# Reading a nanobody interface on Papaver SUMO, one replacement at a time

The target is the small ubiquitin-related modifier (SUMO) from Papaver, and the binder is a nanobody.

Target sequence: MAGVTNVVKVEANKPDAVEPATHINVKIRSNGNVPEYSFRVKRSAPMKKLMDAYGEASKIDIRTIKFLFDGKLLKPVNTPDQLELEDGDEIQVVEGMIGG

Starting binder sequence: QVQLVETGGGLVQPGGSLRLSCAASGFNIEDHRFGWARQVPGKGLEWVSYIYDDDVTGYQDSVKGRFTISRDNAKSTVYLQMNSLKPEDTAVYYCATGPLSSSGYGIPYSWGQGTQVTVSS

Predicted starting complex, target first:
Amino acid sequence: MAGVTNVVKVEANKPDAVEPATHINVKIRSNGNVPEYSFRVKRSAPMKKLMDAYGEASKIDIRTIKFLFDGKLLKPVNTPDQLELEDGDEIQVVEGMIGG
Amino acid sequence: QVQLVETGGGLVQPGGSLRLSCAASGFNIEDHRFGWARQVPGKGLEWVSYIYDDDVTGYQDSVKGRFTISRDNAKSTVYLQMNSLKPEDTAVYYCATGPLSSSGYGIPYSWGQGTQVTVSS
């Protein structure tokens, strides 16, 4: 967090012809026992919303699974920007316990 | 009291498009999440699209890229734009909603009565 406070702000570099993507598409993958869904998520929104949406859509209690990106456990408070997720990235779901 | 009314279903040829509408009344839709589920004849109910709010939407892989969920808070209406329709999309489509404050597995939904979509040549 402290490292970003020293970034020089350059307003002349604003992309006028191409709008920055505020949302990205991510896929949630599993070993085939759990439905696969794709989500469009705002880069600044907490992952909690996506995790809850996935659990409701797949009828799975998300307390019984773990979400991983690049082998790292995702926390509900993280945002796609903090996790460095990019459009088209895949999130893996692994079972920590057989649930509902 | 929560009321949902689906419209916009009908008969369409393969490759065609339909736009389903879910008119909501009795609550502020800004405080609710919505989804579209469908029941294919002889099969169970399955979720096809989902909207938490403007931050998060989701799609079953079989409809991703063809279906788009959206909402218009001023009209208290949720939409499902269905493009490139296929015969396997034939189903009764239901709109469903629940409060954002009660998200997660096992949370009860309020459902509309459904609208028939038939994709046939």

Structures and binding outcomes alike are computed here, not measured, so experiments may disagree. Residues are numbered sequentially along each chain, not by an antibody scheme.

## The tip of CDR2

Problem: Binder D55 sits in CDR2. Its backbone hydrogen-bonds to the backbone of target K42, while its side chain packs on K42 and A45 and forms a salt bridge with K49. The first candidate is D55E, which keeps the charge and lengthens the side chain. Is it predicted to bind the target more strongly?

Solution: No, its predicted binding is comparable, and the starting design remains the best design so far. E55 keeps every one of those contacts, and binder Y52 adds a hydrogen bond to the backbone of target A53. Both side chains are acidic, which probably explains why so little changes.

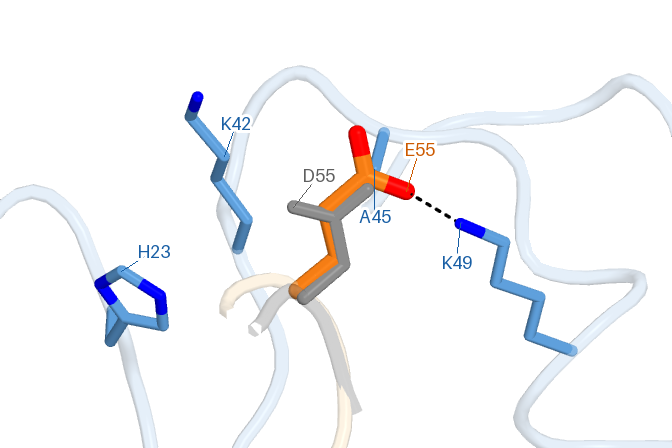
D55E, with the old side chain gray, the new one orange and target residues H23, K42, A45 and K49 blue. In every panel, a dashed line is a polar contact in that particular model; the description keeps to bonds found in a majority of the models.

Problem: Two positions earlier, binder D53 packs on target K49 and forms a salt bridge with it. The replacement D53Q keeps a polar side chain but removes its negative charge. How does this alter the interaction between binder and target?

Solution: The predicted interaction is greatly diminished, so the best design so far is unchanged. The model no longer settles on a confident placement for the binder, leaving no new contacts to read. A likely reason is the lost charge: neutral glutamine cannot form a salt bridge with K49.

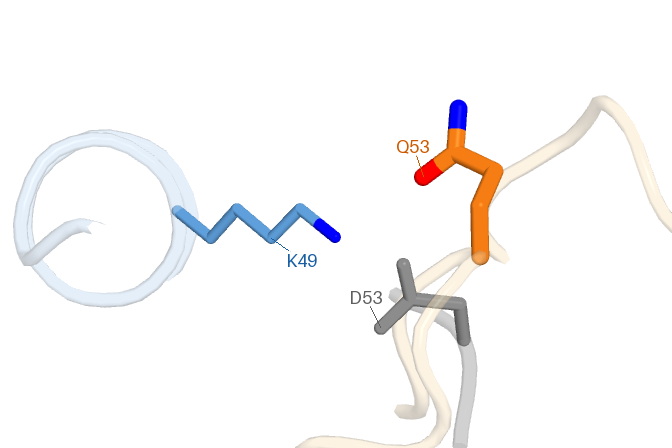
D53Q laid onto the earlier design's pose, with target residue K49.

Problem: Binder V56, also in CDR2, is a small nonpolar residue packed on target V41 and K49. The candidate V56Y puts a large aromatic ring with a polar hydroxyl there. Is the interaction with the target likely to be reinforced?

Solution: No, it is likely undermined, and by a wide margin in the prediction. The best design so far stays in place. Again the binder has no reliable modelled position, so the contacts cannot show what failed. Tyrosine's size and its polar group may both be unwelcome beside V41.

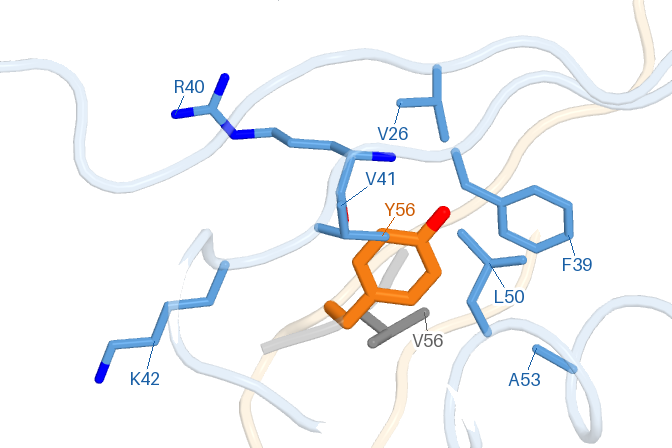
V56Y laid onto the earlier design's pose, with target residues V26, F39, R40, V41, K42, L50 and A53.

Problem: The same V56, touching target V41 and K49, can instead become leucine. V56L keeps the side chain nonpolar and makes it modestly larger. How does this candidate compare with the best design so far in its binding to the target?

Solution: It is predicted to bind far better, and it becomes the best design so far. L56 keeps the contacts with V41 and K49 and adds L50. Binder D55 gains a side-chain hydrogen bond to target H23 but loses its packing on A45. D53 no longer packs on K49, and the hydrogen bond from D54's backbone to H23 disappears. The extra nonpolar contact with L50 plausibly helps, despite those losses.

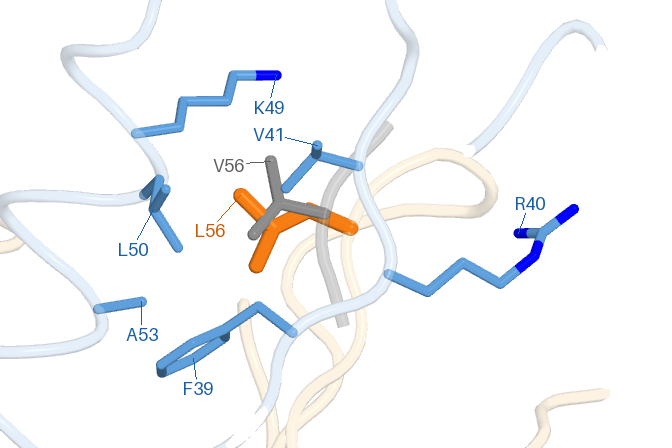
V56L, with target residues F39, R40, V41, K49, L50 and A53.

Problem: With L56 in place, D55 has different surroundings. Its side chain now hydrogen-bonds to target H23 and it packs on H23 and K42, while its backbone still pairs with that of K42. D55E is tried again in this new setting. Does it bind the target more tightly than the best design so far?

Solution: No, it is predicted to bind less tightly, so D55 stays. E55 keeps the backbone pairing and the packing on K42 and forms a salt bridge with K49, but it gives up H23. Binder D54 regains its backbone hydrogen bond to H23, while binder R33 stops packing on target E56. Losing D55's contacts with H23 may outweigh the new salt bridge, though the balance is uncertain.

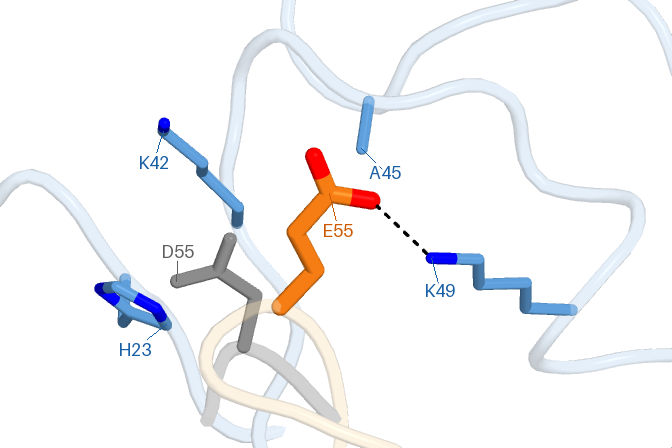
D55E in the L56 design, with target residues H23, K42, A45 and K49.

## CDR1 and the target's helix

Problem: Binder R33, in CDR1, faces target E56 on a helix and forms a salt bridge with it, as well as packing against it. The candidate R33Y exchanges the positive charge for an aromatic ring. Is it predicted to bind the target more strongly?

Solution: No, it appears to bind far more weakly in the prediction, and R33 is retained in the best design so far. The model gives no dependable placement for this variant. Tyrosine is uncharged, so the loss of the charge pairing with E56 is the likeliest reason.

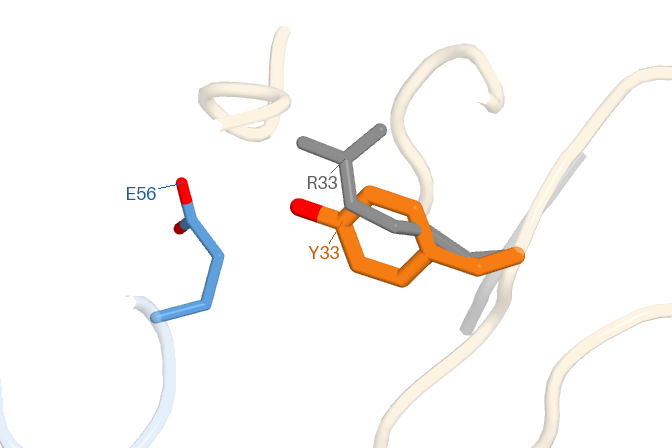
R33Y, with target residue E56.

## Along CDR2 and its outer strand

Problem: Back at D55, the side chain still hydrogen-bonds to target H23 and packs on H23 and K42, with the backbone paired to K42. The replacement D55Y removes the negative charge and adds a bulky ring. How does it alter the interaction between binder and target?

Solution: The interaction is predicted to be greatly diminished, and the best design so far keeps D55. Y55 retains the backbone pairing and packs on K42 and A45, but it loses H23. Those contacts alone do not account for so large a drop. The ring's bulk is one possible cause.

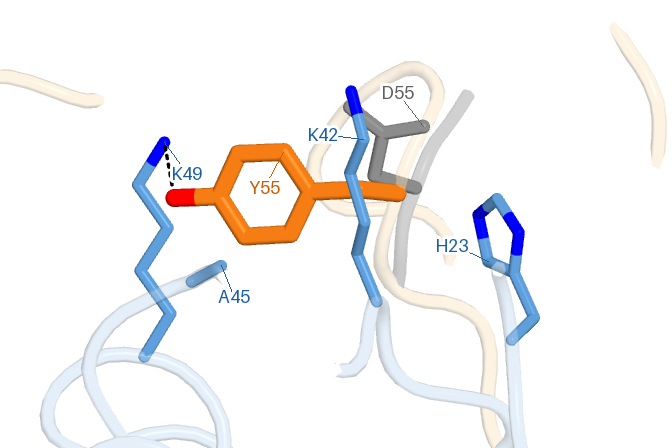
D55Y, with target residues H23, K42, A45 and K49.

Problem: Binder G58 has no side chain and only grazes target S38 and F39. G58R introduces a long, positively charged one. Is the interaction with the target likely to be reinforced?

Solution: No, it is likely undermined, with a large predicted loss. G58 therefore remains in the best design so far. No trustworthy docked position emerges, so there are no new contacts to interpret. A charged side chain may sit poorly beside nonpolar F39.

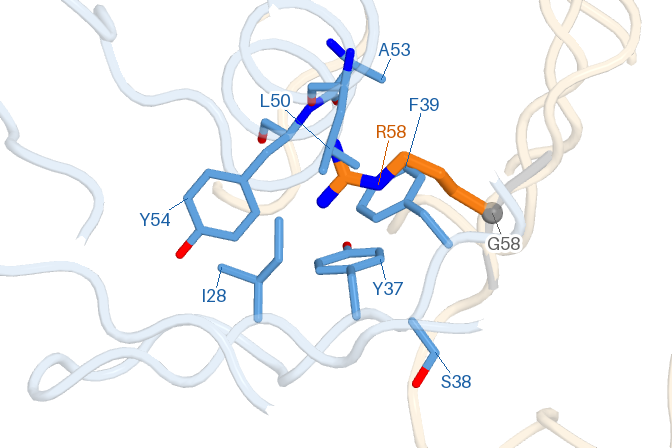
G58R laid onto the earlier design's pose, with target residues I28, Y37, S38, F39, L50, A53 and Y54.

Problem: Next door, binder Y59 pairs backbone to backbone with target S38, and its side chain has no listed contact. The candidate Y59I replaces the aromatic ring with a smaller nonpolar side chain. How does it compare with the best design so far in its binding to the target?

Solution: It is predicted to bind better, and becomes the best design so far. I59 keeps the backbone pairing and now packs on S38. Nearby, binder D61 packs on target Y37 and binder K64 hydrogen-bonds to S38, while D55 loses its hydrogen bond to H23. The smaller side chain may allow closer packing here, though the shifts around it prevent a firm assignment.

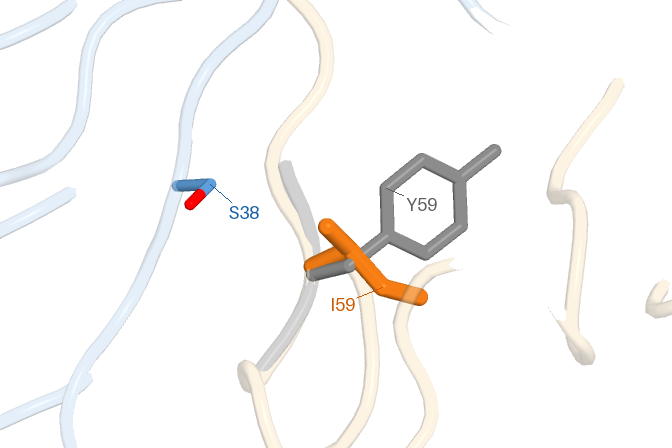
Y59I, with the old binder laid onto the new pose and target residue S38.

## CDR3 and the neighboring CDR2 tip

Problem: Binder I107 lies in CDR3 and makes no steady contact with the target. I107V trims this nonpolar side chain slightly. Does the candidate bind the target more tightly than the best design so far?

Solution: No, it is predicted to bind just as tightly, so the best design so far is unchanged. V107 has no steady target contact either. A small change between two nonpolar residues away from the interface would be expected to matter little.

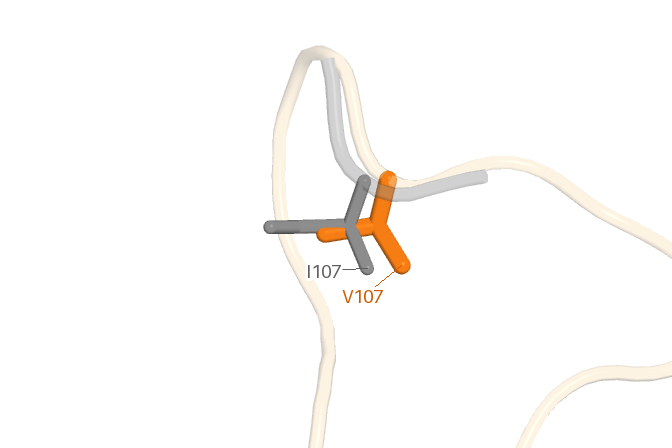
I107V, with no target residue close enough to be drawn.

Problem: Binder D54, at the CDR2 tip, reaches target H23 through a hydrogen bond from its backbone. The replacement D54Y swaps an acidic side chain for an aromatic one. Is it predicted to bind the target more strongly?

Solution: No, it appears comparable in the prediction, and D54 is kept in the best design so far. Y54 preserves the backbone hydrogen bond and also packs on H23 and K42. That added packing may be offset by the loss of a negative charge near the positively charged K42.

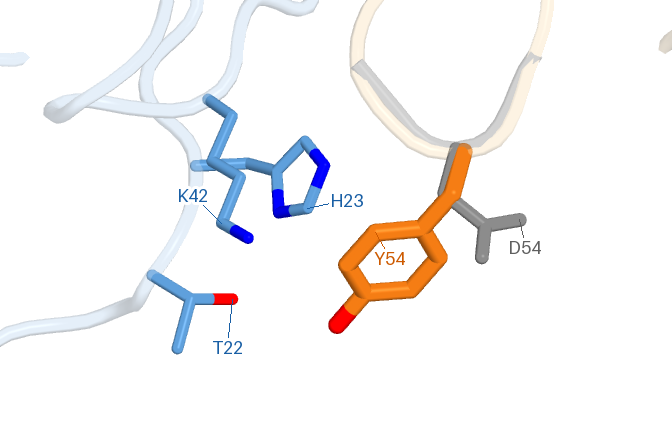
D54Y, with target residues T22, H23 and K42.

Problem: Binder G104, in CDR3, makes a backbone hydrogen bond to target E56. G104Y adds a large aromatic side chain where there was none. How does this alter the interaction between binder and target?

Solution: The interaction is predicted to be diminished, and the best design so far retains G104. Y104 packs on target I62, but the hydrogen bond to E56 is gone, as is the one between binder S103 and target D52. The new bulk may disturb this polar stretch, costing more than the I62 contact returns.

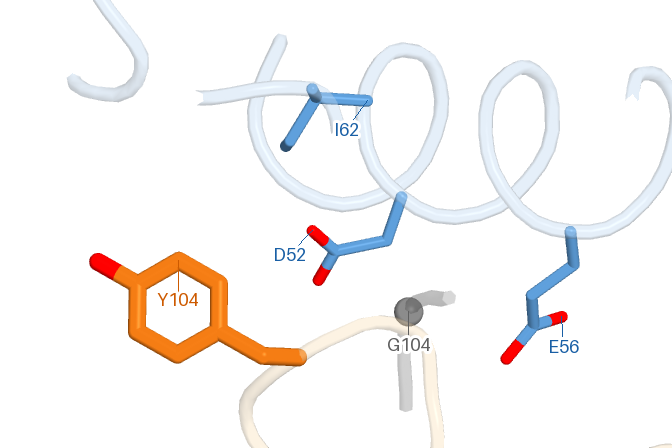
G104Y, with target residues D52, E56 and I62.

## The core of CDR2 and its edges

Problem: Binder L56 now packs on target F39, V41, K49 and L50. L56I keeps the same number of carbons but moves the branch point closer to the backbone. Is the interaction with the target likely to be reinforced?

Solution: No, it is likely undermined, and the best design so far keeps L56. I56 packs on the same four target residues, so the contact list does not explain the predicted loss. Because the two side chains match in size and polarity, a difference in shape is the natural suspect.

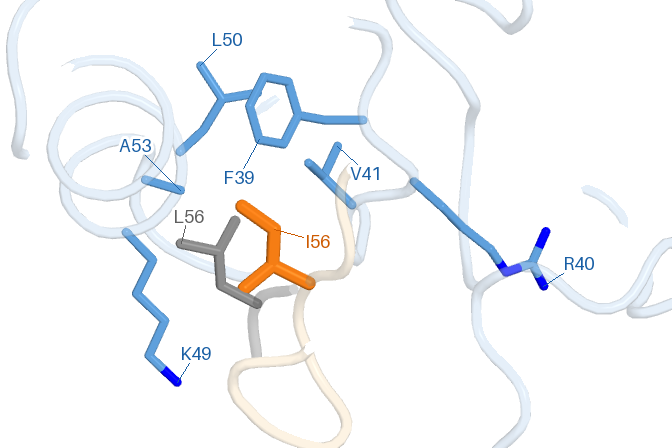
L56I, with target residues F39, R40, V41, K49, L50 and A53.

Problem: Binder G58 still only skims target S38 and F39. This time the replacement is G58F, which adds a large but uncharged aromatic ring. How does the candidate compare with the best design so far in its binding to the target?

Solution: It is predicted to bind comparably, so G58 stays in the best design so far. F58 packs on Y37, F39, A53 and A57, and binder E46 and W47 gain contacts with P35 and the backbone of E56. In exchange, binder Y50 loses its packing on A57 and its hydrogen bond to that residue's backbone, and L56 loses F39. The new aromatic packing seems to be paid for by contacts nearby.

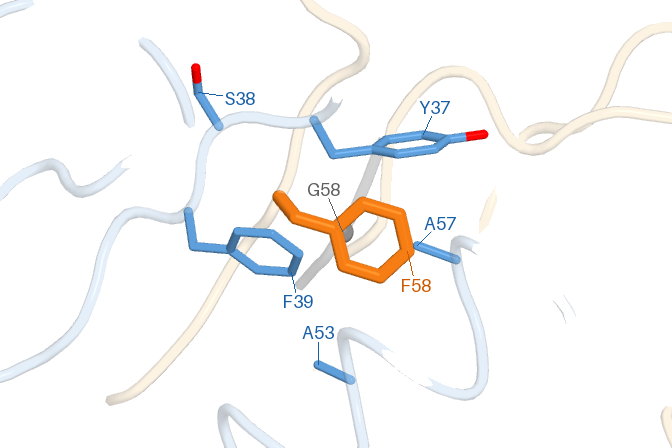
G58F, with target residues Y37, S38, F39, A53 and A57.

Problem: Binder Y50, at the start of CDR2, packs on target E56 and A57, and its side chain hydrogen-bonds to the backbone of A57. Y50M offers a flexible, nonpolar side chain instead. Does it bind the target more tightly than the best design so far?

Solution: Yes, it is predicted to bind more tightly, and it becomes the best design so far. M50 packs only on A57, without the hydrogen bond, while binder W47 gains a side-chain hydrogen bond to the backbone of E56. Methionine may suit the small nonpolar A57, but fewer direct contacts at this position leave the gain only partly explained.

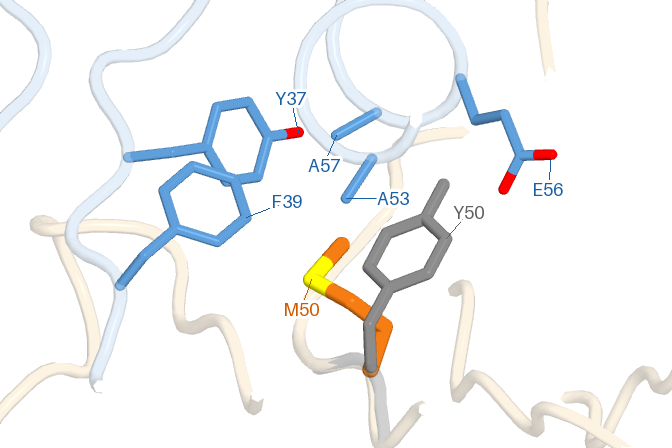
Y50M, with target residues Y37, F39, A53, E56 and A57.

Problem: In this setting binder D55 pairs through its backbone with target K42, packs on K42 and A45, and forms salt bridges with K42 and K49. The replacement D55V removes the charge while keeping a compact side chain. Is it predicted to bind the target more strongly?

Solution: No, its predicted binding is comparable, and the best design so far keeps D55. V55 retains the backbone pairing and packs on K42, A45 and K49. Binder D54 picks up a salt bridge with K42, while W47 loses its hydrogen bond to the backbone of E56. The new salt bridge at D54 may help compensate for the charge lost at position 55.

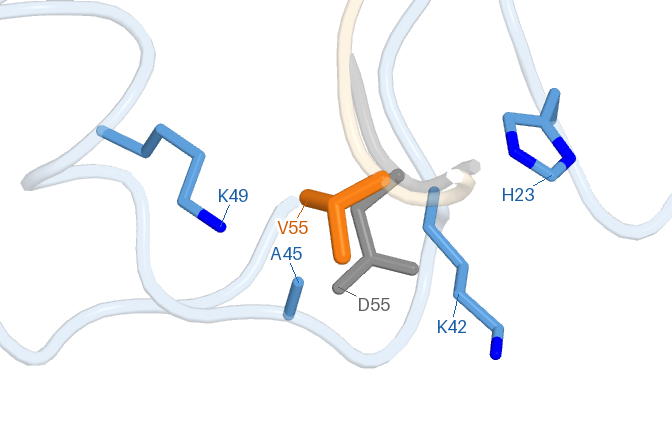
D55V, with target residues H23, K42, A45 and K49.

## The complete interface

The overall best candidate carries V56L, Y59I and Y50M together, and is predicted to bind far better than the starting design.

Final binder sequence: QVQLVETGGGLVQPGGSLRLSCAASGFNIEDHRFGWARQVPGKGLEWVSMIYDDDLTGIQDSVKGRFTISRDNAKSTVYLQMNSLKPEDTAVYYCATGPLSSSGYGIPYSWGQGTQVTVSS

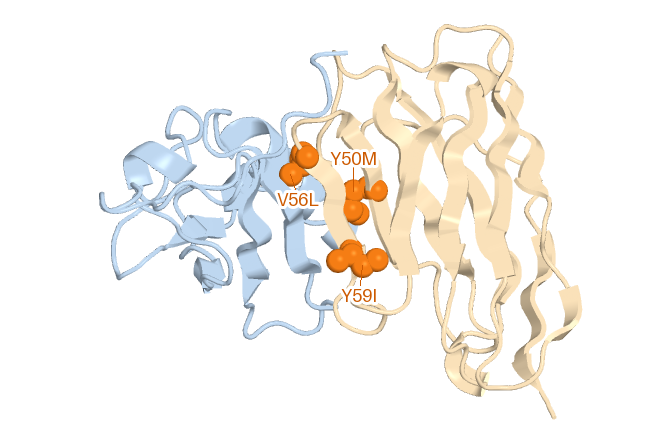
The whole final complex, with the target pale blue, the binder pale orange and the side chains that differ from the start shown as orange spheres.

## What this target wants from a binder

The predictions favor a CDR2 that pairs with the target strand through its backbone while its side chains match the surface on either side. At binder position 56, they favor leucine, which packs on F39, V41, K49 and L50. Valine and isoleucine rank lower and tyrosine fares much worse, so being nonpolar is not enough: size and shape appear to matter too.

Charge seems to count most at two binder positions. D53 faces K49 and R33 faces E56, and the single neutral replacement tried at each is predicted to be very damaging. Keeping an acid at 53 and a base at 33 is the cautious choice.

Position 55 is more forgiving, but depends on its setting. Glutamate is comparable in the starting design and worse once L56 is present, valine is comparable in the latest setting, and tyrosine is much worse. A compact side chain looks safest, and a negative charge does not appear essential. Position 54 tolerates either aspartate or tyrosine while its backbone still reaches H23.

At the edges, the predictions favor isoleucine at 59 and methionine at 50, though neighboring contacts shift in both cases. Glycine remains a sound choice at 58: arginine is strongly disfavored, while phenylalanine brings no net gain in a later design. At 104, glycine is preferred over tyrosine, whose bulk comes with lost hydrogen bonds. Position 107, away from the target, offers little leverage in the one change tried.

The broad advice is to place acids near K42 and K49, a base near E56, and well-fitted nonpolar side chains against V41, L50 and A57. Avoid neutralizing the key charge pairs, and do not assume that a larger side chain, or a longer list of contacts, will improve predicted binding.